Replacements in a nanobody against lumazine-binding protein

The target is a bacterial lumazine-binding protein: MTDSEKEAVRKVIQNYIDGTYQGDAKLLRDCFHKNAVMNGYLEEQLLMGGPEPFFENIENNPSMAEGGAPYKGEIASIDVVGNVASVTLKETGFGGSMAFTDYFHLIKEAGQWKIISKTFTTE

Starting nanobody, numbered sequentially along the chain: QVQLQESGGGLVQAGGSLRLSCAVSGIPVSSASNYWYRQAPGKQRELVAIIFRFGFIIYADSAKGRFTISRDNTKNTVYLQMDNLKPEDTAVYYCNARREGSEYWGQGTQVTVSS

Here is the predicted structure of the unmutated complex.
Amino acid sequence: MTDSEKEAVRKVIQNYIDGTYQGDAKLLRDCFHKNAVMNGYLEEQLLMGGPEPFFENIENNPSMAEGGAPYKGEIASIDVVGNVASVTLKETGFGGSMAFTDYFHLIKEAGQWKIISKTFTTE
Amino acid sequence: QVQLQESGGGLVQAGGSLRLSCAVSGIPVSSASNYWYRQAPGKQRELVAIIFRFGFIIYADSAKGRFTISRDNTKNTVYLQMDNLKPEDTAVYYCNARREGSEYWGQGTQVTVSS
């Protein structure tokens, strides 16, 4: 069991938060496993698939940082068991006023933690 | 009174292009999430593309790589640029706006793609 593993997982999710705010799609892609899925509800619309549409939208829009959005991410929980982890993230102020709950699963592969699943909903 | 009015449909040869417009009145177009749907005869209405009010865009698989949704806040209009059209794209196309729990529909515009 390692506090160091929790901090490594926290760093990945912090990079996700930072990449989202700064519009850094390269940083965001580095957070995700190549086989990752990203599923959830955006408003009333169910979205199923991988994370590439999210990365493309980040690349194709002005960043939240450039617009001064009040975006914040709060890591509500981190659980690590061996080489797998789960994280709950609460996002607020997305695009000005949207809030999300994100459930992440991560895996450690070749010494690196990567997100393999994000399941999300707007609140 | 929110109103949506589609235009730009018509008859086009396969491989051709059309741009659909959805003129929005009664609300700023940027205050809503805007959808394009289509319905072919005898089929259920299906999603084509969404532009959310915060600017993110989602396409149905059938539209990816060929269709582009956009909006112009100064003209208060949502667009659907349709390229490389196929006979399977023949349908009535509807614009839709969703804002604060309310939903608004246009009357539709016919797109017919001939082979």

All structures and binding effects here are computed estimates, and it would take experiments to confirm them.

Design 1. S33K/F52W, in CDR1 and CDR2, ranks far lower than the starting nanobody, which remains the parent. Binder S33 hydrogen-bonds to target E43, whereas lysine forms a salt bridge with target E44. The tryptophan keeps the phenylalanine's packing on target L42, adds Q45 and hydrogen-bonds to E43. However, binder F54 loses target L42, and binder F56 gains L42 but loses target I58 and F94. The larger side chains may be disturbing neighboring hydrophobic contacts.

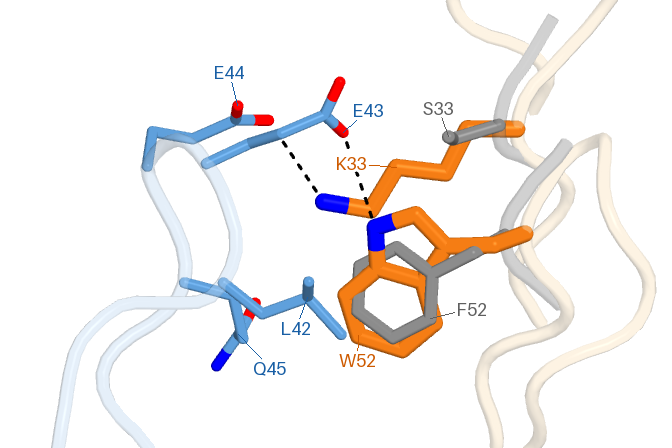
S33K/F52W near target L42, E43, E44 and Q45, with old side chains gray, new ones orange and target residues blue. Only one of the repeated predictions is pictured each time, with dashes for its possible hydrogen bonds; the text goes by what most predictions agree on, which may be fewer bonds.

Design 2. With F56I in CDR2, predicted affinity decreases sharply. The parent's phenylalanine lies against target F54, N57, I58 and F94, while the isoleucine variant has no reliable binding pose. Both side chains are hydrophobic, so this patch probably needs the broad, flat face of an aromatic ring.

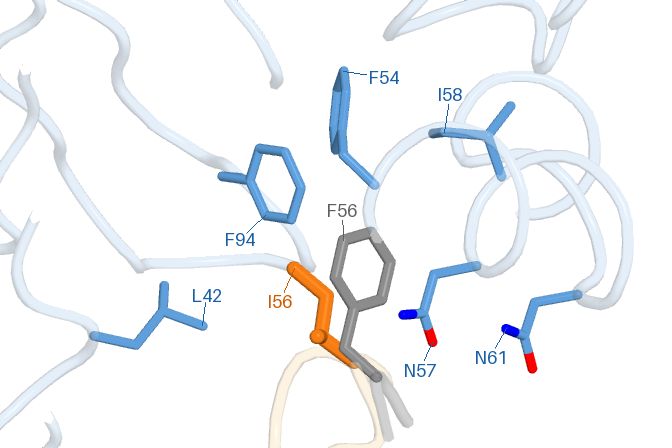
F56I with target L42, F54, N57, I58, N61 and F94.

Design 3. S33N/F54R is a much poorer predicted binder, and the complex cannot be placed with confidence. Binder F54, in CDR2, had rested on target L42, F94 and M98, a nonpolar surface that should suit a charged arginine badly. The serine that bonded to target E43 changes too, so the blame cannot be divided.

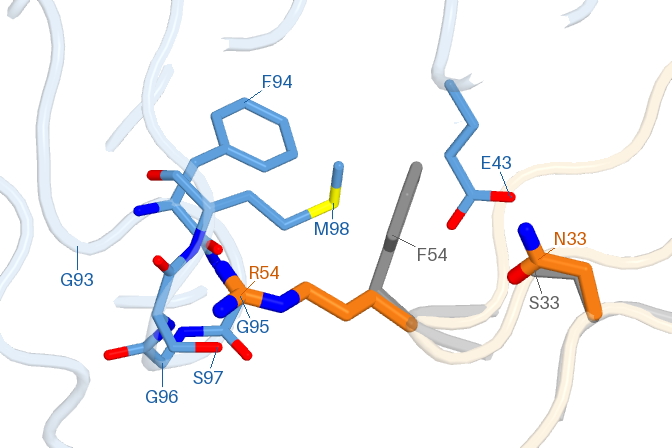
S33N/F54R overlaid on the parent's pose, near target E43, F94 and M98.

Design 4. F56W/I57T, both in CDR2, ranks higher and becomes the parent. Tryptophan keeps all four of the phenylalanine's target partners and extends to N61. Binder position 57 hydrogen-bonds to target N57 through its backbone, which threonine does just as isoleucine did. Binder Y35 now leans on target Q45, although binder F52 loses target E43 and binder R98 loses its salt bridge with target E44. The larger ring is a plausible source of the gain, but it is not tested alone.

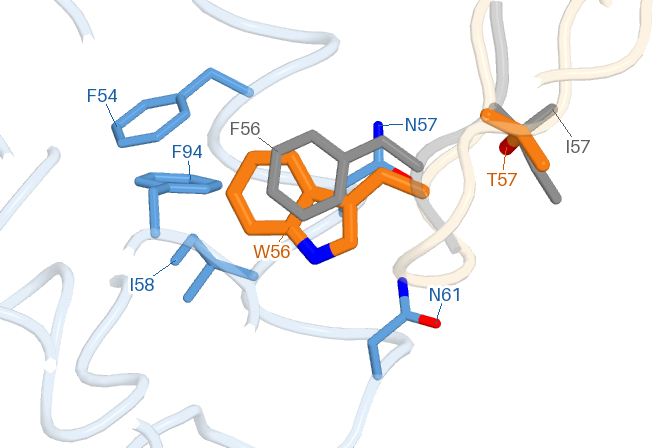
F56W/I57T beside target F54, N57, I58, N61 and F94.

Design 5. Predicted affinity decreases steeply for F54L/T57E, which has no dependable pose. In the parent, binder F54 covers target F94 and M98, and binder T57 makes the backbone bond to target N57. Leucine may fit the patch poorly, or glutamate may be unwelcome near an already acidic surface. The pair cannot distinguish these explanations.

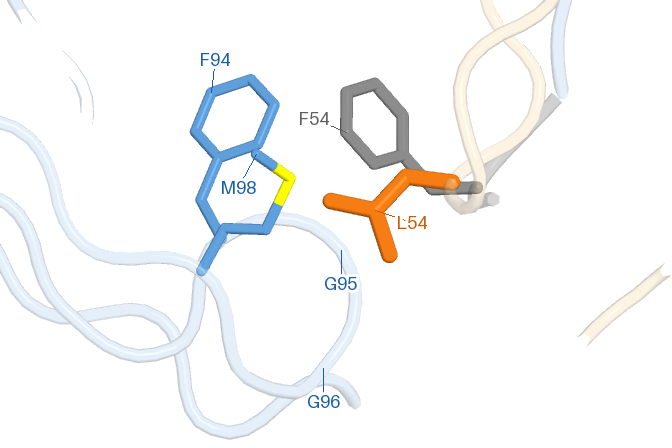
F54L set on the parent's pose, with target F94, G95, G96 and M98.

Design 6. R53N/G55Y, again in CDR2, ranks far below the parent. Binder R53 forms a salt bridge with target E43, and binder G55 only grazes target N61. The variant yields no trustworthy pose. Asparagine cannot supply the positive charge, and tyrosine adds bulk where the loop had no side chain, so either could be responsible.

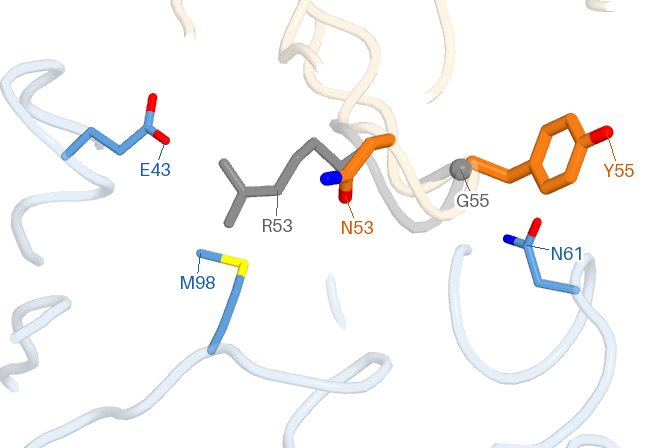
R53N/G55Y overlaid on the parent's pose, with target E43, N61 and M98.

Design 7. W56F/T57L is a poorer predicted binder. Going back to phenylalanine gives up target N61 while keeping target F54, N57, I58 and F94, and leucine preserves the backbone bond to N57. This supports the idea that the extra reach of tryptophan helps, though leucine may have a cost of its own.

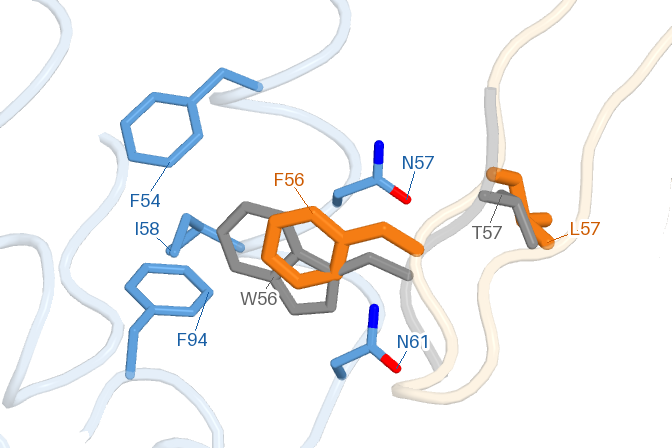
W56F/T57L next to target F54, N57, I58, N61 and F94.

Design 8. S33D/F54N ranks lower. The nanobody adopts a different pose, in which the asparagine hydrogen-bonds to the backbone of target P62 instead of covering F94 and M98. Binder position 33 trades a glancing contact with target E43 for one with G95. Losing a hydrophobic anchor and bringing an acid toward E43 could each encourage the move.

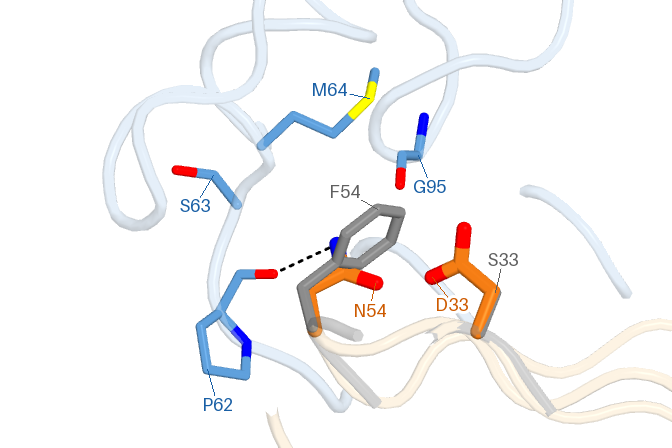
S33D/F54N with the old binder laid onto the new pose, near target P62, S63, M64 and G95.

Design 9. For F54I/E100D, predicted affinity increases, and this design is the new parent. Isoleucine keeps the phenylalanine's contacts with target F94 and M98, and its backbone now hydrogen-bonds to target E43. Binder F52 gains target E43 and Q45, and binder Y35 gains a hydrogen bond to Q45. In CDR3, the aspartate just brushes target E44, where the glutamate had no stable contact. A more compact hydrophobe may let CDR2 settle closer, though the two replacements are not separated.

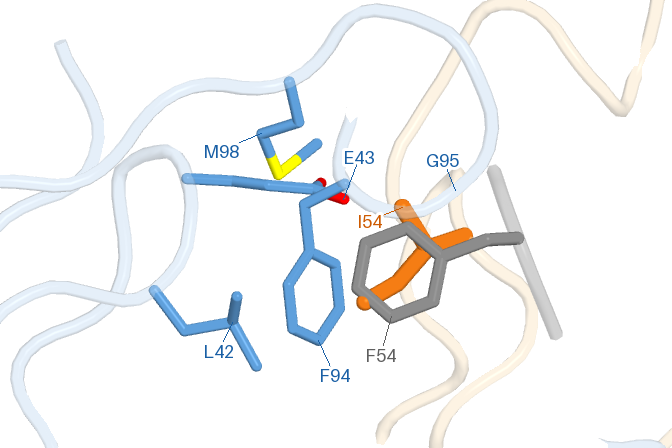
F54I among target L42, E43, F94, G95 and M98.

Design 10. I54T alone ranks much lower. Threonine is branched like isoleucine but smaller and polar, and it merely skims target N61, M64 and G95 in a shifted pose. The packing on target F94 and M98 disappears, along with the backbone bonds from binder positions 53 and 54 to target E43. Binder Y35 also loses its bond to target Q45, and binder F52 leaves target L47. Nonpolar contact at position 54 appears to hold the wider interface in register.

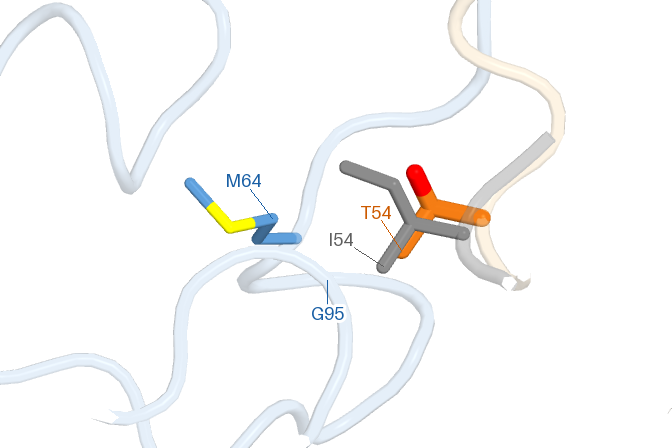
I54T with the old binder laid onto the new pose, beside target M64 and G95.

Design 11. F52Y makes a far poorer predicted binder. Phenylalanine sits against target L42, E43, Q45 and L47, but tyrosine retains only L42. Binder Y35 loses its bond to target Q45, and binder R53 loses its backbone bond and packing with target E43. A restored salt bridge from binder R98 to target E44 does not compensate. The site seems too snug for even an added hydroxyl, consistent with the tryptophan in design 1.

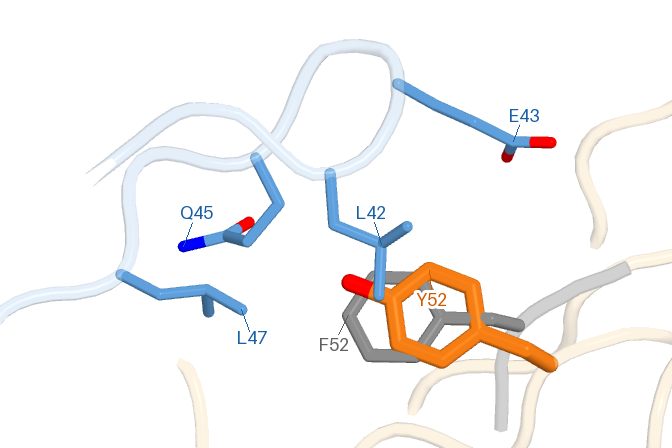
F52Y against target L42, E43, Q45 and L47.

Design 12. With R53H/D100N, predicted affinity decreases greatly and no convincing pose emerges. Binder R53 engages target E43 through a salt bridge, side-chain packing and a backbone bond, whereas binder D100 hardly meets target E44. Histidine is shorter and mostly neutral, making it the likelier cause, although arginine is not replaced on its own here or in design 6.

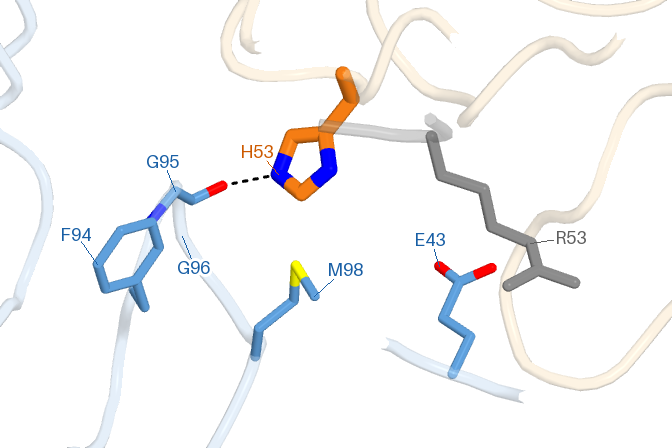
R53H with target E43, F94, G95, G96 and M98.

Design 13. I50Q/F52D, in CDR2, ranks far lower, and its binding position is uncertain. Binder I50 had rested on target Q45, with binder F52 covering the stretch from target L42 to L47. Both nonpolar side chains become polar, and the aspartate would put negative charge near target E43, so both packing and electrostatics probably suffer.

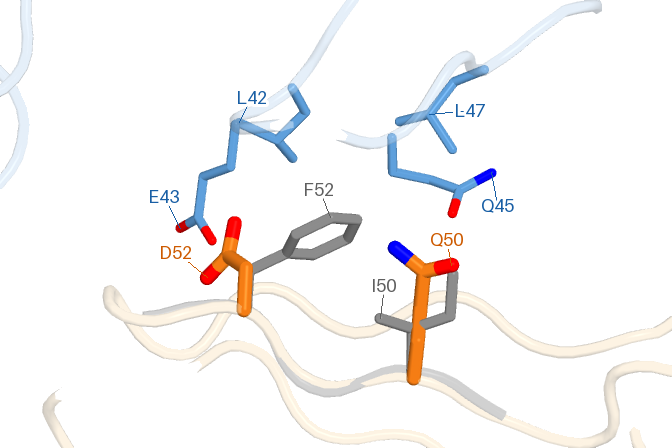
I50Q/F52D placed on the parent's pose, by target L42, E43, Q45 and L47.

Design 14. S33N/F52Y is also a much poorer predicted binder, without a reliable pose. The parent's S33 makes only faint contact with target E43, while its F52 has four target partners. Tyrosine alone is enough for a large drop in design 11, so this shows little beyond asparagine failing to rescue it.

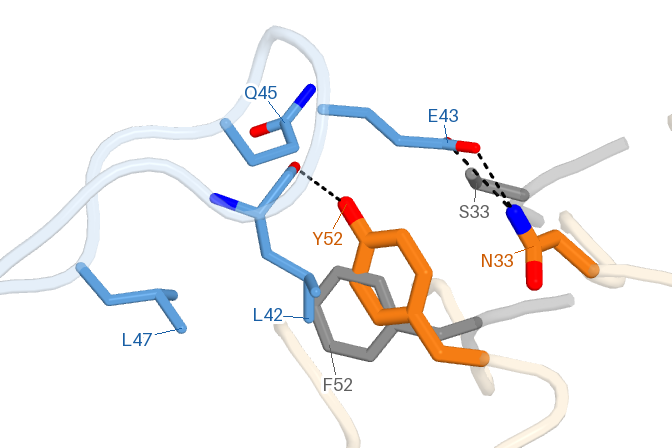
S33N/F52Y near target L42, E43, Q45 and L47.

Design 15. S33L ranks higher and is carried forward as the parent. Where serine scarcely reached target E43, leucine packs against both E43 and E44, at the cost of a backbone bond from binder G101 to target E44. Glutamate has a nonpolar stem beneath its charged tip, and leucine probably gains by covering those carbons. As a single replacement, it takes the credit.

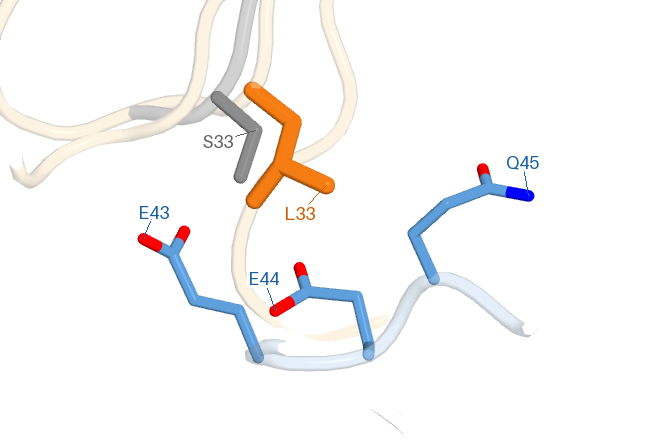
S33L beside target E43, E44 and Q45.

Design 16. Y35H/R98T, in CDR1 and CDR3, leaves predicted affinity about unchanged, so the parent stays. Histidine keeps the tyrosine's hydrogen bond to target Q45 but not its packing. Binder R98 only brushed target E44 and Q45, and threonine still brushes E44. Binder L33 exchanges target E43 for Q45. Keeping the hydrogen bond may be enough at position 35, and the arginine appears dispensable.

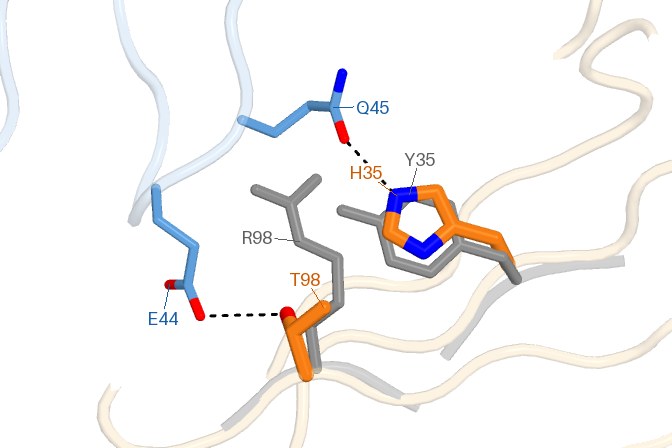
Y35H/R98T with target E44 and Q45.

Design 17. G55S ranks about level with the parent and is not kept. Glycine and serine both make only marginal contact with target N61, so this CDR2 position seems to accept a small side chain without benefiting from it.

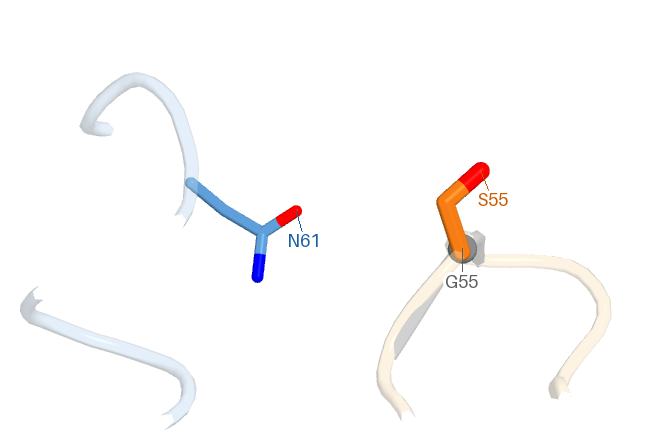
G55S next to target N61.

The best overall is design 15, carrying S33L/F54I/F56W/I57T/E100D. It ranks far higher than the starting nanobody, and its interface is predicted with confidence.

Final sequence: QVQLQESGGGLVQAGGSLRLSCAVSGIPVSSALNYWYRQAPGKQRELVAIIFRIGWTIYADSAKGRFTISRDNTKNTVYLQMDNLKPEDTAVYYCNARRDGSEYWGQGTQVTVSS

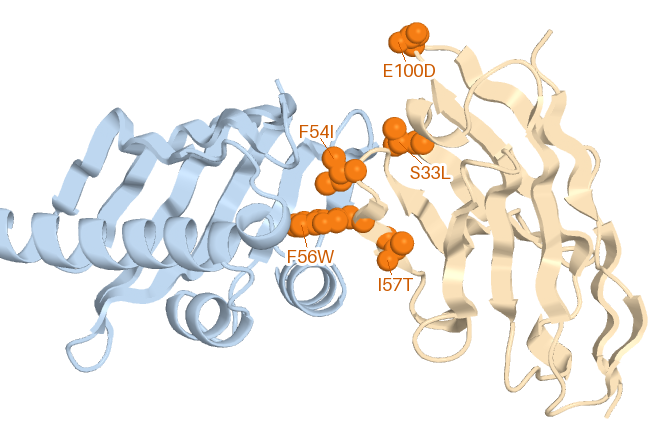
The final complex, with the target pale blue, the binder pale orange and side chains that differ from the start as orange spheres.

The predictions favor an interface carried mainly by CDR2. Binder position 56 wants a large aromatic, preferably tryptophan, against target F54, N57, I58 and F94. Position 54 wants a hydrophobe on target F94 and M98, with isoleucine in the best design and phenylalanine workable. Position 52 favors phenylalanine across target L42, E43, Q45 and L47, flanked by binder I50 on target Q45 and binder I58 on target L47 and P53.

Around target E43 and E44, the predictions favor arginine at binder position 53 for salt bridges and leucine at 33 for packing. A hydrogen-bonding side chain at binder position 35 suits target Q45, while position 57 contributes through its backbone. CDR3 appears to matter little.

They argue against polar residues at binder position 54, losing the ring at 56, and enlarging or charging 52. An extra salt bridge to target E44 is no substitute for close packing, since designs 1 and 11 each gain one and still rank far lower.